The target was a phosphohydrolase from Gammaproteobacteria.

Target sequence: MTWILTNRGIRFDLLEPTAEMVHPNDIAFSLARLCRFNGHTSKHYSVAEHSYRVHELVEPEHHLHALLHDATEAYIGDMTRPLKLAMRGYAQDMAVDDVYGQVEQRIWLAICERFDLEPELPDQVKEADMYMLAVERRDLMPAHPDAWDCIQGVELPAWHIKPWSAEEARDSYFQRLMSLLTTTHRARAQA

Starting minibinder sequence: GKIKKKDIKEIKKLAKKLAKGEYDDDDLDSLKPYIVDNPDELIERVKNGEATIKKVHYELIYALVDFIFDHPSEVDEEVYKLFKLLVSLLSQ

Folding the sequences together gives this model.
């Protein structure tokens, strides 16, 4: 079977997701319990906290995109970048479709439809995401002499990440998501 | 979900008391039907000072969001006003 049962009791179809299957409570609760970097950080560090911190780095018109940019992971987990690249390369070598990428994209489109988002992520969100990756490596990962190519040249801030608990991350993420959705709901209610 | 359309007026009255800090133990007991996870335990912990009222705020807006997303055709101006009120409580 290719569906999952969410915390809100929704039958979420991974191959044919719809906007009606997307629920903000499921996103906030799941992302707060998902560890970044496959759990290899020095302390619990959630996708929800990451998303919150990325959203703090962008202009207000991009806040909702930033907060939701990793929301697909509430349904398919946080697959690390090296694993995604390995799977994509294997698919290319076999001349077959990148199935994981297709599943992720279809879920992303359902999320975008639910929250009235354009599917194309703003460049500012992508830049903030890479910036946070550099800060996260400095503050949460063990020291290592080999560089990560994608974050070379990033000028790091004087502040350091103090990770949230899963509950703190969930509540902070949820509060911000609801605040942003009141703006969206108000605009749509005017129609 | 725990919240039904007929409950919106009562929840709004209770939420206004929460916003003003003018609630008593009877008001807290009246919120139990709308709390999904362990309502009796949560309310007792709040009465005893072992949990903050903010935990109740989160439970209420979680429940209202369930209603909004499960019953979109029943979302009118009164439901929308309650949603905005509960979100404002989270910002305090």

All structures and outcomes described here were computed predictions, and none was measured.

The first candidate carried p.Tyr62Leu in the binder's fourth helix. Tyr62 lay against target Phe29 and Phe174, hydrogen-bonded to Arg170 and Asp171, and shared a backbone hydrogen bond with Asn25. Incorporating the swap was predicted to reduce affinity, so the starting design remained the current lead. No reliable pose emerged, but leucine probably fell short because it lacked both the ring and the hydroxyl.

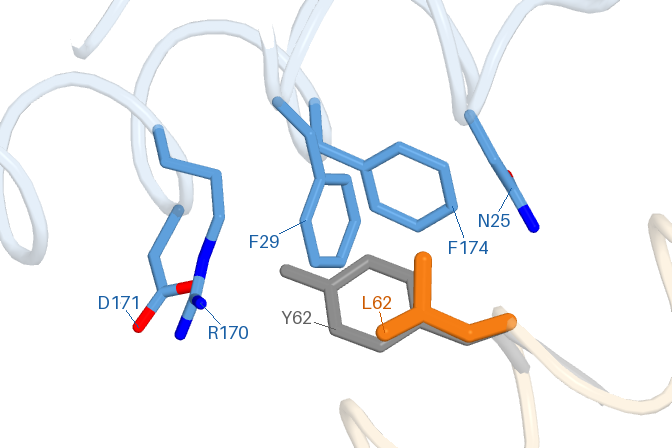
The p.Tyr62Leu variant laid onto the earlier pose, with the old side chain gray, the new one orange, and target Asn25, Phe29, Arg170, Asp171 and Phe174 blue. Here and below, any dashes link polar atoms that lie close in one sampled model; only those that persist from model to model count as bonds in the text.

Along the same helix, p.Phe69Glu replaced a ring that rested on target Pro24 and Arg114. The change sharply decreased predicted affinity and was dropped. The binder could not be placed with confidence. Glutamate might in principle have paired with Arg114, but the loss of nonpolar surface seemed to matter more.

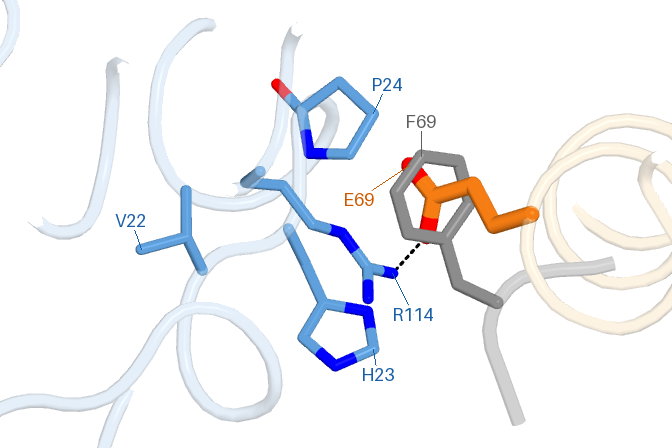
The p.Phe69Glu swap beside target Val22, His23, Pro24 and Arg114.

The swap p.Asp66Tyr changed a residue that formed a salt bridge with target Arg8 and hydrogen bonds with His23 and Asn25. Computationally, this candidate bound less favorably than the current lead and was set aside. Its pose was uncertain, though a large neutral ring was plausibly a poor substitute for a compact carboxylate among these polar partners.

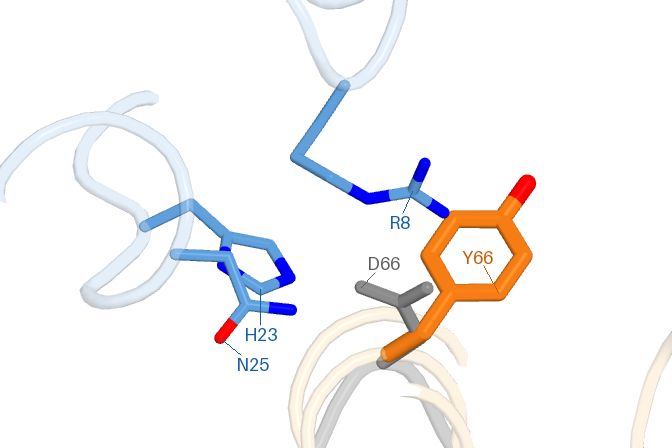
The p.Asp66Tyr variant overlaid on the earlier pose, with target Arg8, His23 and Asn25.

In a binder loop, p.Val75Met lengthened a side chain that had no consistent contact with the target. The predicted effect on binding was about neutral, and the current lead stayed. Met75 reached target Ala191, binder Tyr80 gained contact with target Ala187, and binder Lys84 no longer sat near the like charge of target Arg186. These changes near the target's C-terminus apparently counted for little.

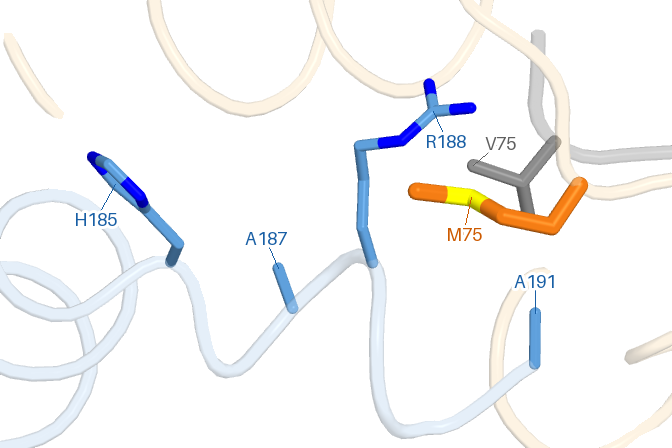
The p.Val75Met swap with target His185, Ala187, Arg188 and Ala191.

The next candidate combined p.Tyr58Asn + p.Ser91His. Tyr58, in the fourth helix, leaned on target Asp171 and hydrogen-bonded to Gln175, which binder Ser91 only grazed from the fifth helix. Incorporating the pair was predicted to weaken binding, and neither swap was kept. There was no dependable pose to inspect. Asparagine may have offered too little packing surface, but its effect could not be separated from that of histidine.

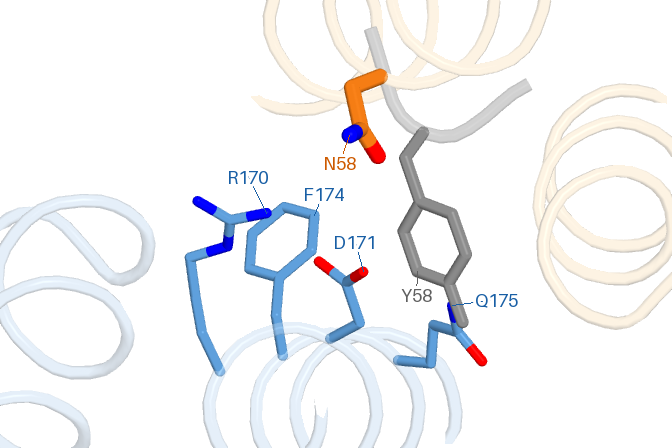
The p.Tyr58Asn swap with target Arg170, Asp171, Phe174 and Gln175.

The single swap p.Tyr58Ile replaced the same tyrosine, the neighbor of target Asp171 and Gln175. This change increased predicted affinity, and the candidate became the current lead. Ile58 kept the packing against Asp171 without the hydrogen bond to Gln175. Elsewhere, binder Phe69 left target Arg114, and binder Lys84 was no longer close to target Arg186. A compact nonpolar side chain perhaps fitted better here, although the contacts alone did not explain the gain.

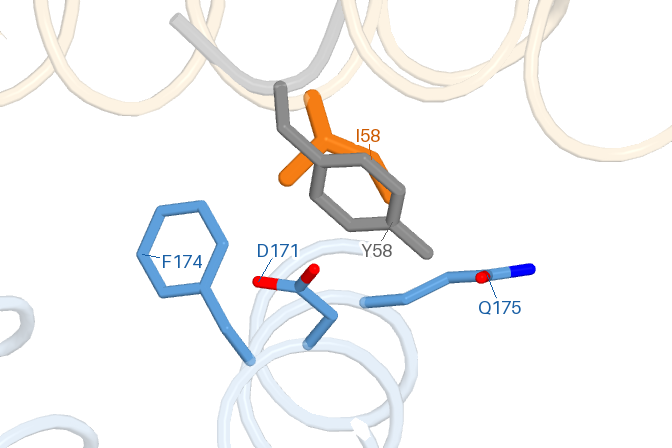
The p.Tyr58Ile swap beside target Asp171, Phe174 and Gln175.

With Ile58 in place, p.Phe69Ile removed a ring that now lay among target Ile10, Glu20, Met21 and His23. Computationally, the candidate bound far less favorably than the current lead, so Phe69 stayed. The binder adopted a different pose, with Ile69 against target Pro24 and Arg114. Taken with the glutamate result, this suggested that the position needed the breadth of an aromatic ring as well as its hydrophobicity.

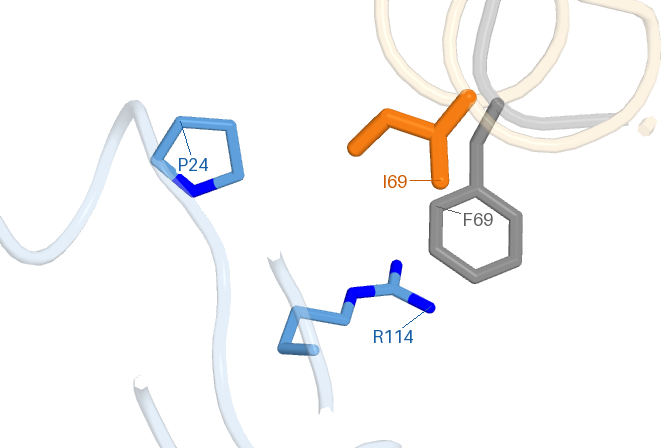
The p.Phe69Ile swap with target Pro24 and Arg114, the old binder laid onto the new pose.

The swap p.Lys55Leu took the charge from a fourth-helix residue that formed salt bridges with target Glu167 and Asp171 while sitting near the positive Arg170. Judged against the current lead, the effect was a large reduction in predicted binding, and the swap was discarded. No trustworthy pose was obtained. Losing the salt bridges probably outweighed any relief from repulsion by Arg170.

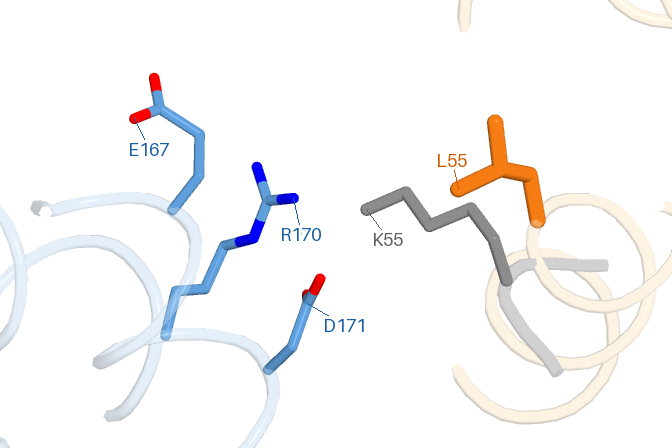
The p.Lys55Leu swap with target Glu167, Arg170 and Asp171.

Two binder tyrosines changed in p.Tyr62His + p.Tyr80Ala. Tyr62 made hydrogen bonds and packing contacts with target Asn25 and Arg170, bonded to Asp171 and lay against Phe174. Binder Tyr80, in the fifth helix, had no stable partner in the current lead. Incorporating both swaps was predicted to reduce affinity greatly, and neither was retained. The binding mode was unresolved. Histidine may have been too short to span the partners of Tyr62, though a cost from Ala80 could not be excluded.

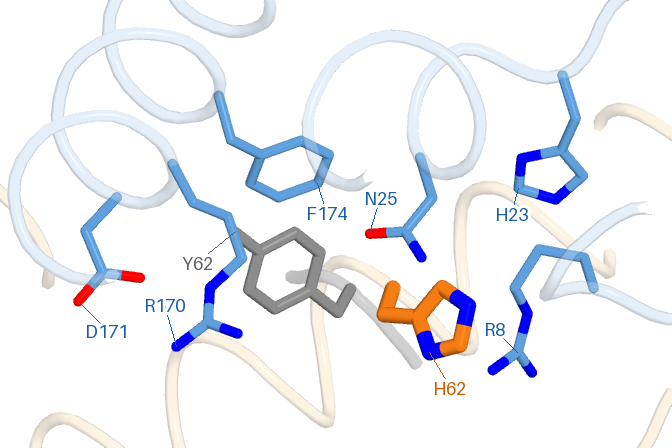
The p.Tyr62His swap among target Arg8, His23, Asn25, Arg170, Asp171 and Phe174.

The candidate p.Ile61Trp enlarged a fourth-helix side chain that nestled against target Phe174 and Met178. The change strongly decreased predicted affinity and was not carried forward. The model gave no convincing placement, but tryptophan was probably too bulky to let the helix settle onto this hydrophobic patch.

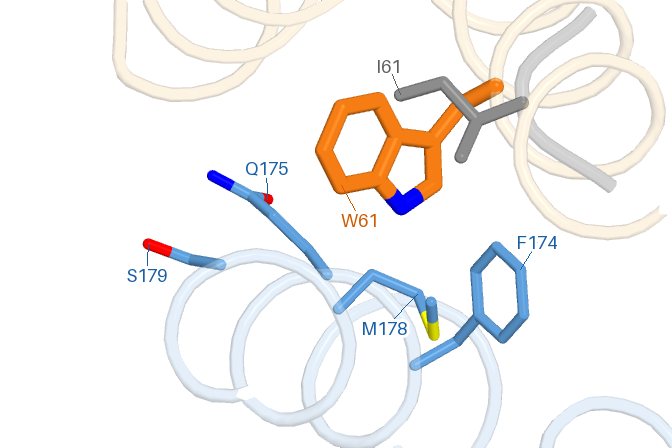
The p.Ile61Trp swap with target Phe174, Gln175, Met178 and Ser179.

In p.Ile58Phe + p.Tyr80Arg, the isoleucine had rested on target Asp171 and the tyrosine had lacked a lasting contact. Computationally, this candidate bound less favorably than the current lead, which stood. Phe58 touched both Asp171 and Gln175 of the target, while Arg80 found no steady partner. The wider contact did not account for the decline. A preference for a smaller side chain at position 58 would fit, but either swap could have been responsible.

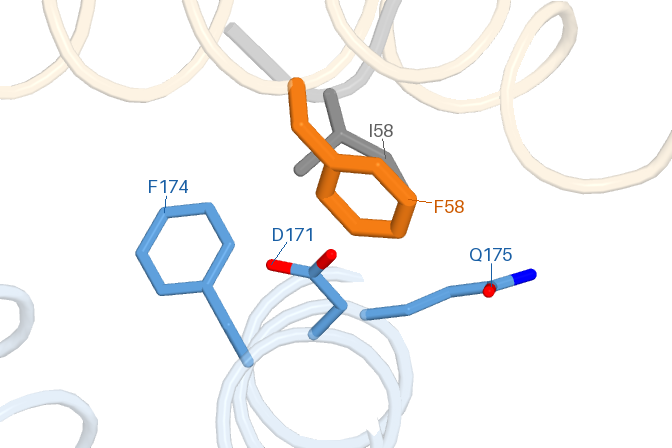
The p.Ile58Phe swap beside target Asp171, Phe174 and Gln175.

Near the end of the binder's fifth helix, p.Leu90Thr replaced a leucine that lay against target Gln175. The effect on predicted binding was a large improvement, making this candidate the current lead. Thr90 both packed against Gln175 and hydrogen-bonded to it, and binder Ser91 gained a hydrogen bond to the same residue. Small hydroxyl side chains likely suited the glutamine's amide. That apparently outweighed binder Asp66 losing its bond to target Asn25 and binder Glu59 approaching the like charge of target Asp171.

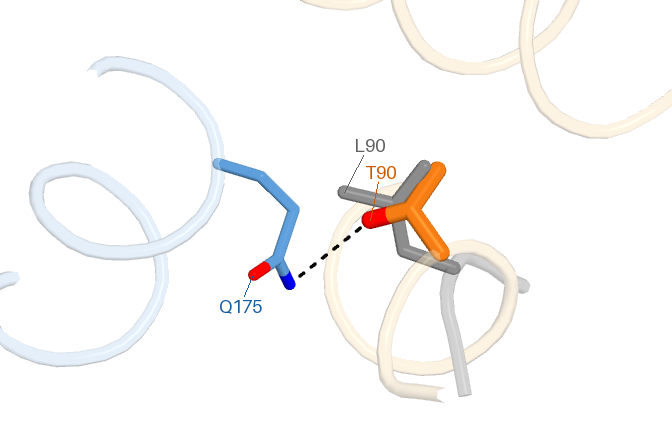
The p.Leu90Thr swap next to target Gln175.

On the design carrying Ile58 and Thr90, p.Lys55Glu + p.Tyr62Asp introduced two acids. Lys55 had paired with target Glu167 and Asp171. Tyr62 had packed against target Phe29, Arg170 and Phe174, with hydrogen bonds to Asn25, Arg170 and Asp171. Incorporating the pair was predicted to cut affinity severely, and it was rejected. No credible pose was found. Repulsion from the target's acids and loss of the ring were both plausible causes, in unknown proportions.

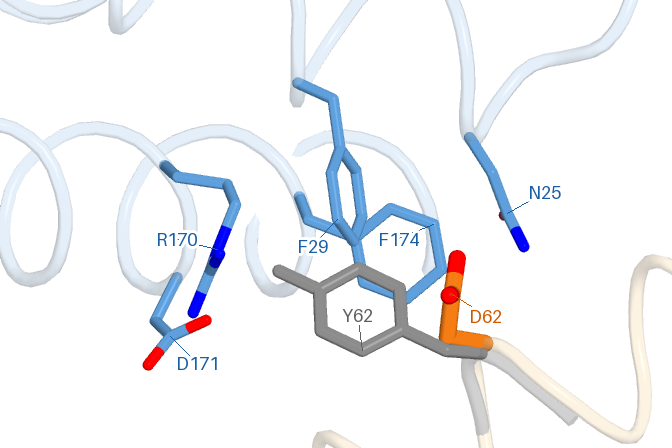
The p.Tyr62Asp swap superimposed on the earlier pose, with target Asn25, Phe29, Arg170, Asp171 and Phe174.

The swap p.Tyr80Thr came alone. In the current lead, Tyr80 hydrogen-bonded to the backbone of target Thr182 and Arg186 and leaned on His185. The change left predicted affinity about the same, and tyrosine was retained. Thr80 made no persistent contact, which implied that the tyrosine's interactions, present in some designs and absent in others, contributed little.

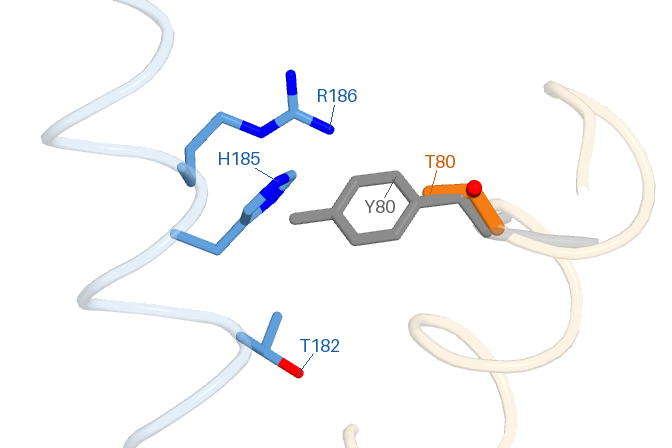
The p.Tyr80Thr swap with target Thr182, His185 and Arg186.

Also in the fifth helix, p.Val87Tyr + p.Thr90Asn altered a valine seated against target Met178, Ser179 and Thr182, along with the threonine bonded to target Gln175. Computationally, the candidate bound much less favorably than the current lead and was dropped. Its placement was unreliable. Tyrosine may have crowded the target helix, or asparagine may have lost threonine's fit, and neither swap was tested alone.

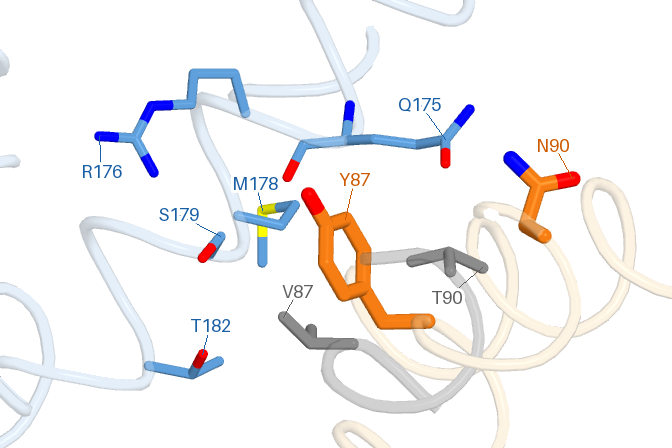
The p.Val87Tyr + p.Thr90Asn swaps with target Gln175, Arg176, Met178, Ser179 and Thr182.

The candidate p.Val36Leu + p.Ile61Leu changed a loop valine that just brushed target Arg8 and the isoleucine on target Phe174 and Met178. Judged against the current lead, the predicted effect on binding was an improvement, and both swaps were kept. Leu36 packed against Arg8, while Leu61 held on to Phe174 and Met178. Binder Val65 joined it on that patch and left target Asn25, and binder Glu59 gained a salt bridge with target Arg170. A longer reach from the loop and a better-seated helix may each have helped, so neither swap could take sole credit.

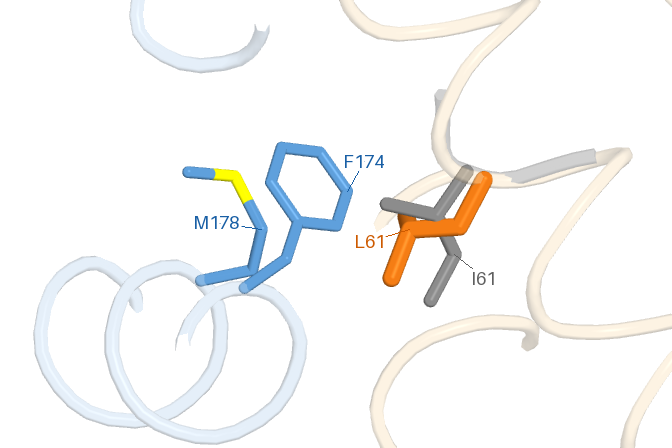
The p.Ile61Leu swap beside target Phe174 and Met178.

The last candidate was the best overall and was predicted to bind far better than the start, from which it differed by p.Val36Leu + p.Tyr58Ile + p.Ile61Leu + p.Leu90Thr. Its interface was modelled with confidence.

Final sequence: GKIKKKDIKEIKKLAKKLAKGEYDDDDLDSLKPYILDNPDELIERVKNGEATIKKVHIELLYALVDFIFDHPSEVDEEVYKLFKLLVSLTSQ

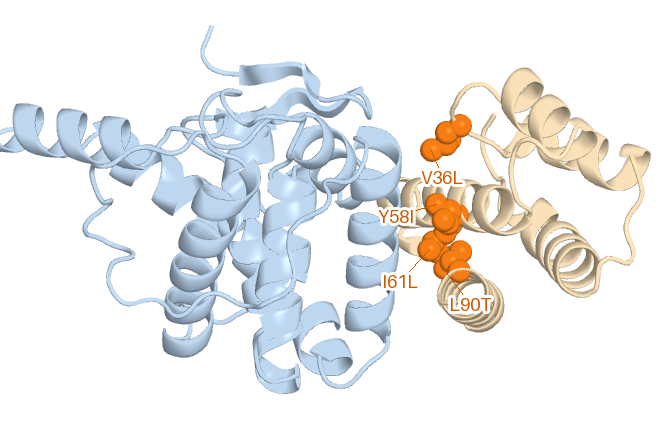
The whole final complex, with the target pale blue, the binder pale orange and the side chains that differ from the start shown as orange spheres.

Overall, the predictions favored a binder whose fourth and fifth helices covered target Phe174, Met178 and Thr182 with nonpolar side chains, supplied by Leu61, Val65, Phe83 and Val87. They favored tyrosine at binder position 62, for its packing and its hydrogen bonds to target Arg170 and Asp171, and phenylalanine at 69, beside target Ile10 and His23. Complementary charges flanked this core, with binder Lys55 facing target Glu167 and Asp171, binder Asp66 facing target Arg8, and binder Glu59 facing target Arg170. A compact nonpolar residue suited binder position 58, and threonine at 90, alongside Ser91, suited target Gln175. Leucine at 36 was a possible help, while positions 75 and 80 appeared to matter little.

The predictions argued against removing the rings at binder positions 62 and 69, neutralizing 55 or 66, and putting a bulky ring at 61. Evidence from paired swaps, and so less certain, also weighed against a large ring at 87 and against acids at 55 and 62.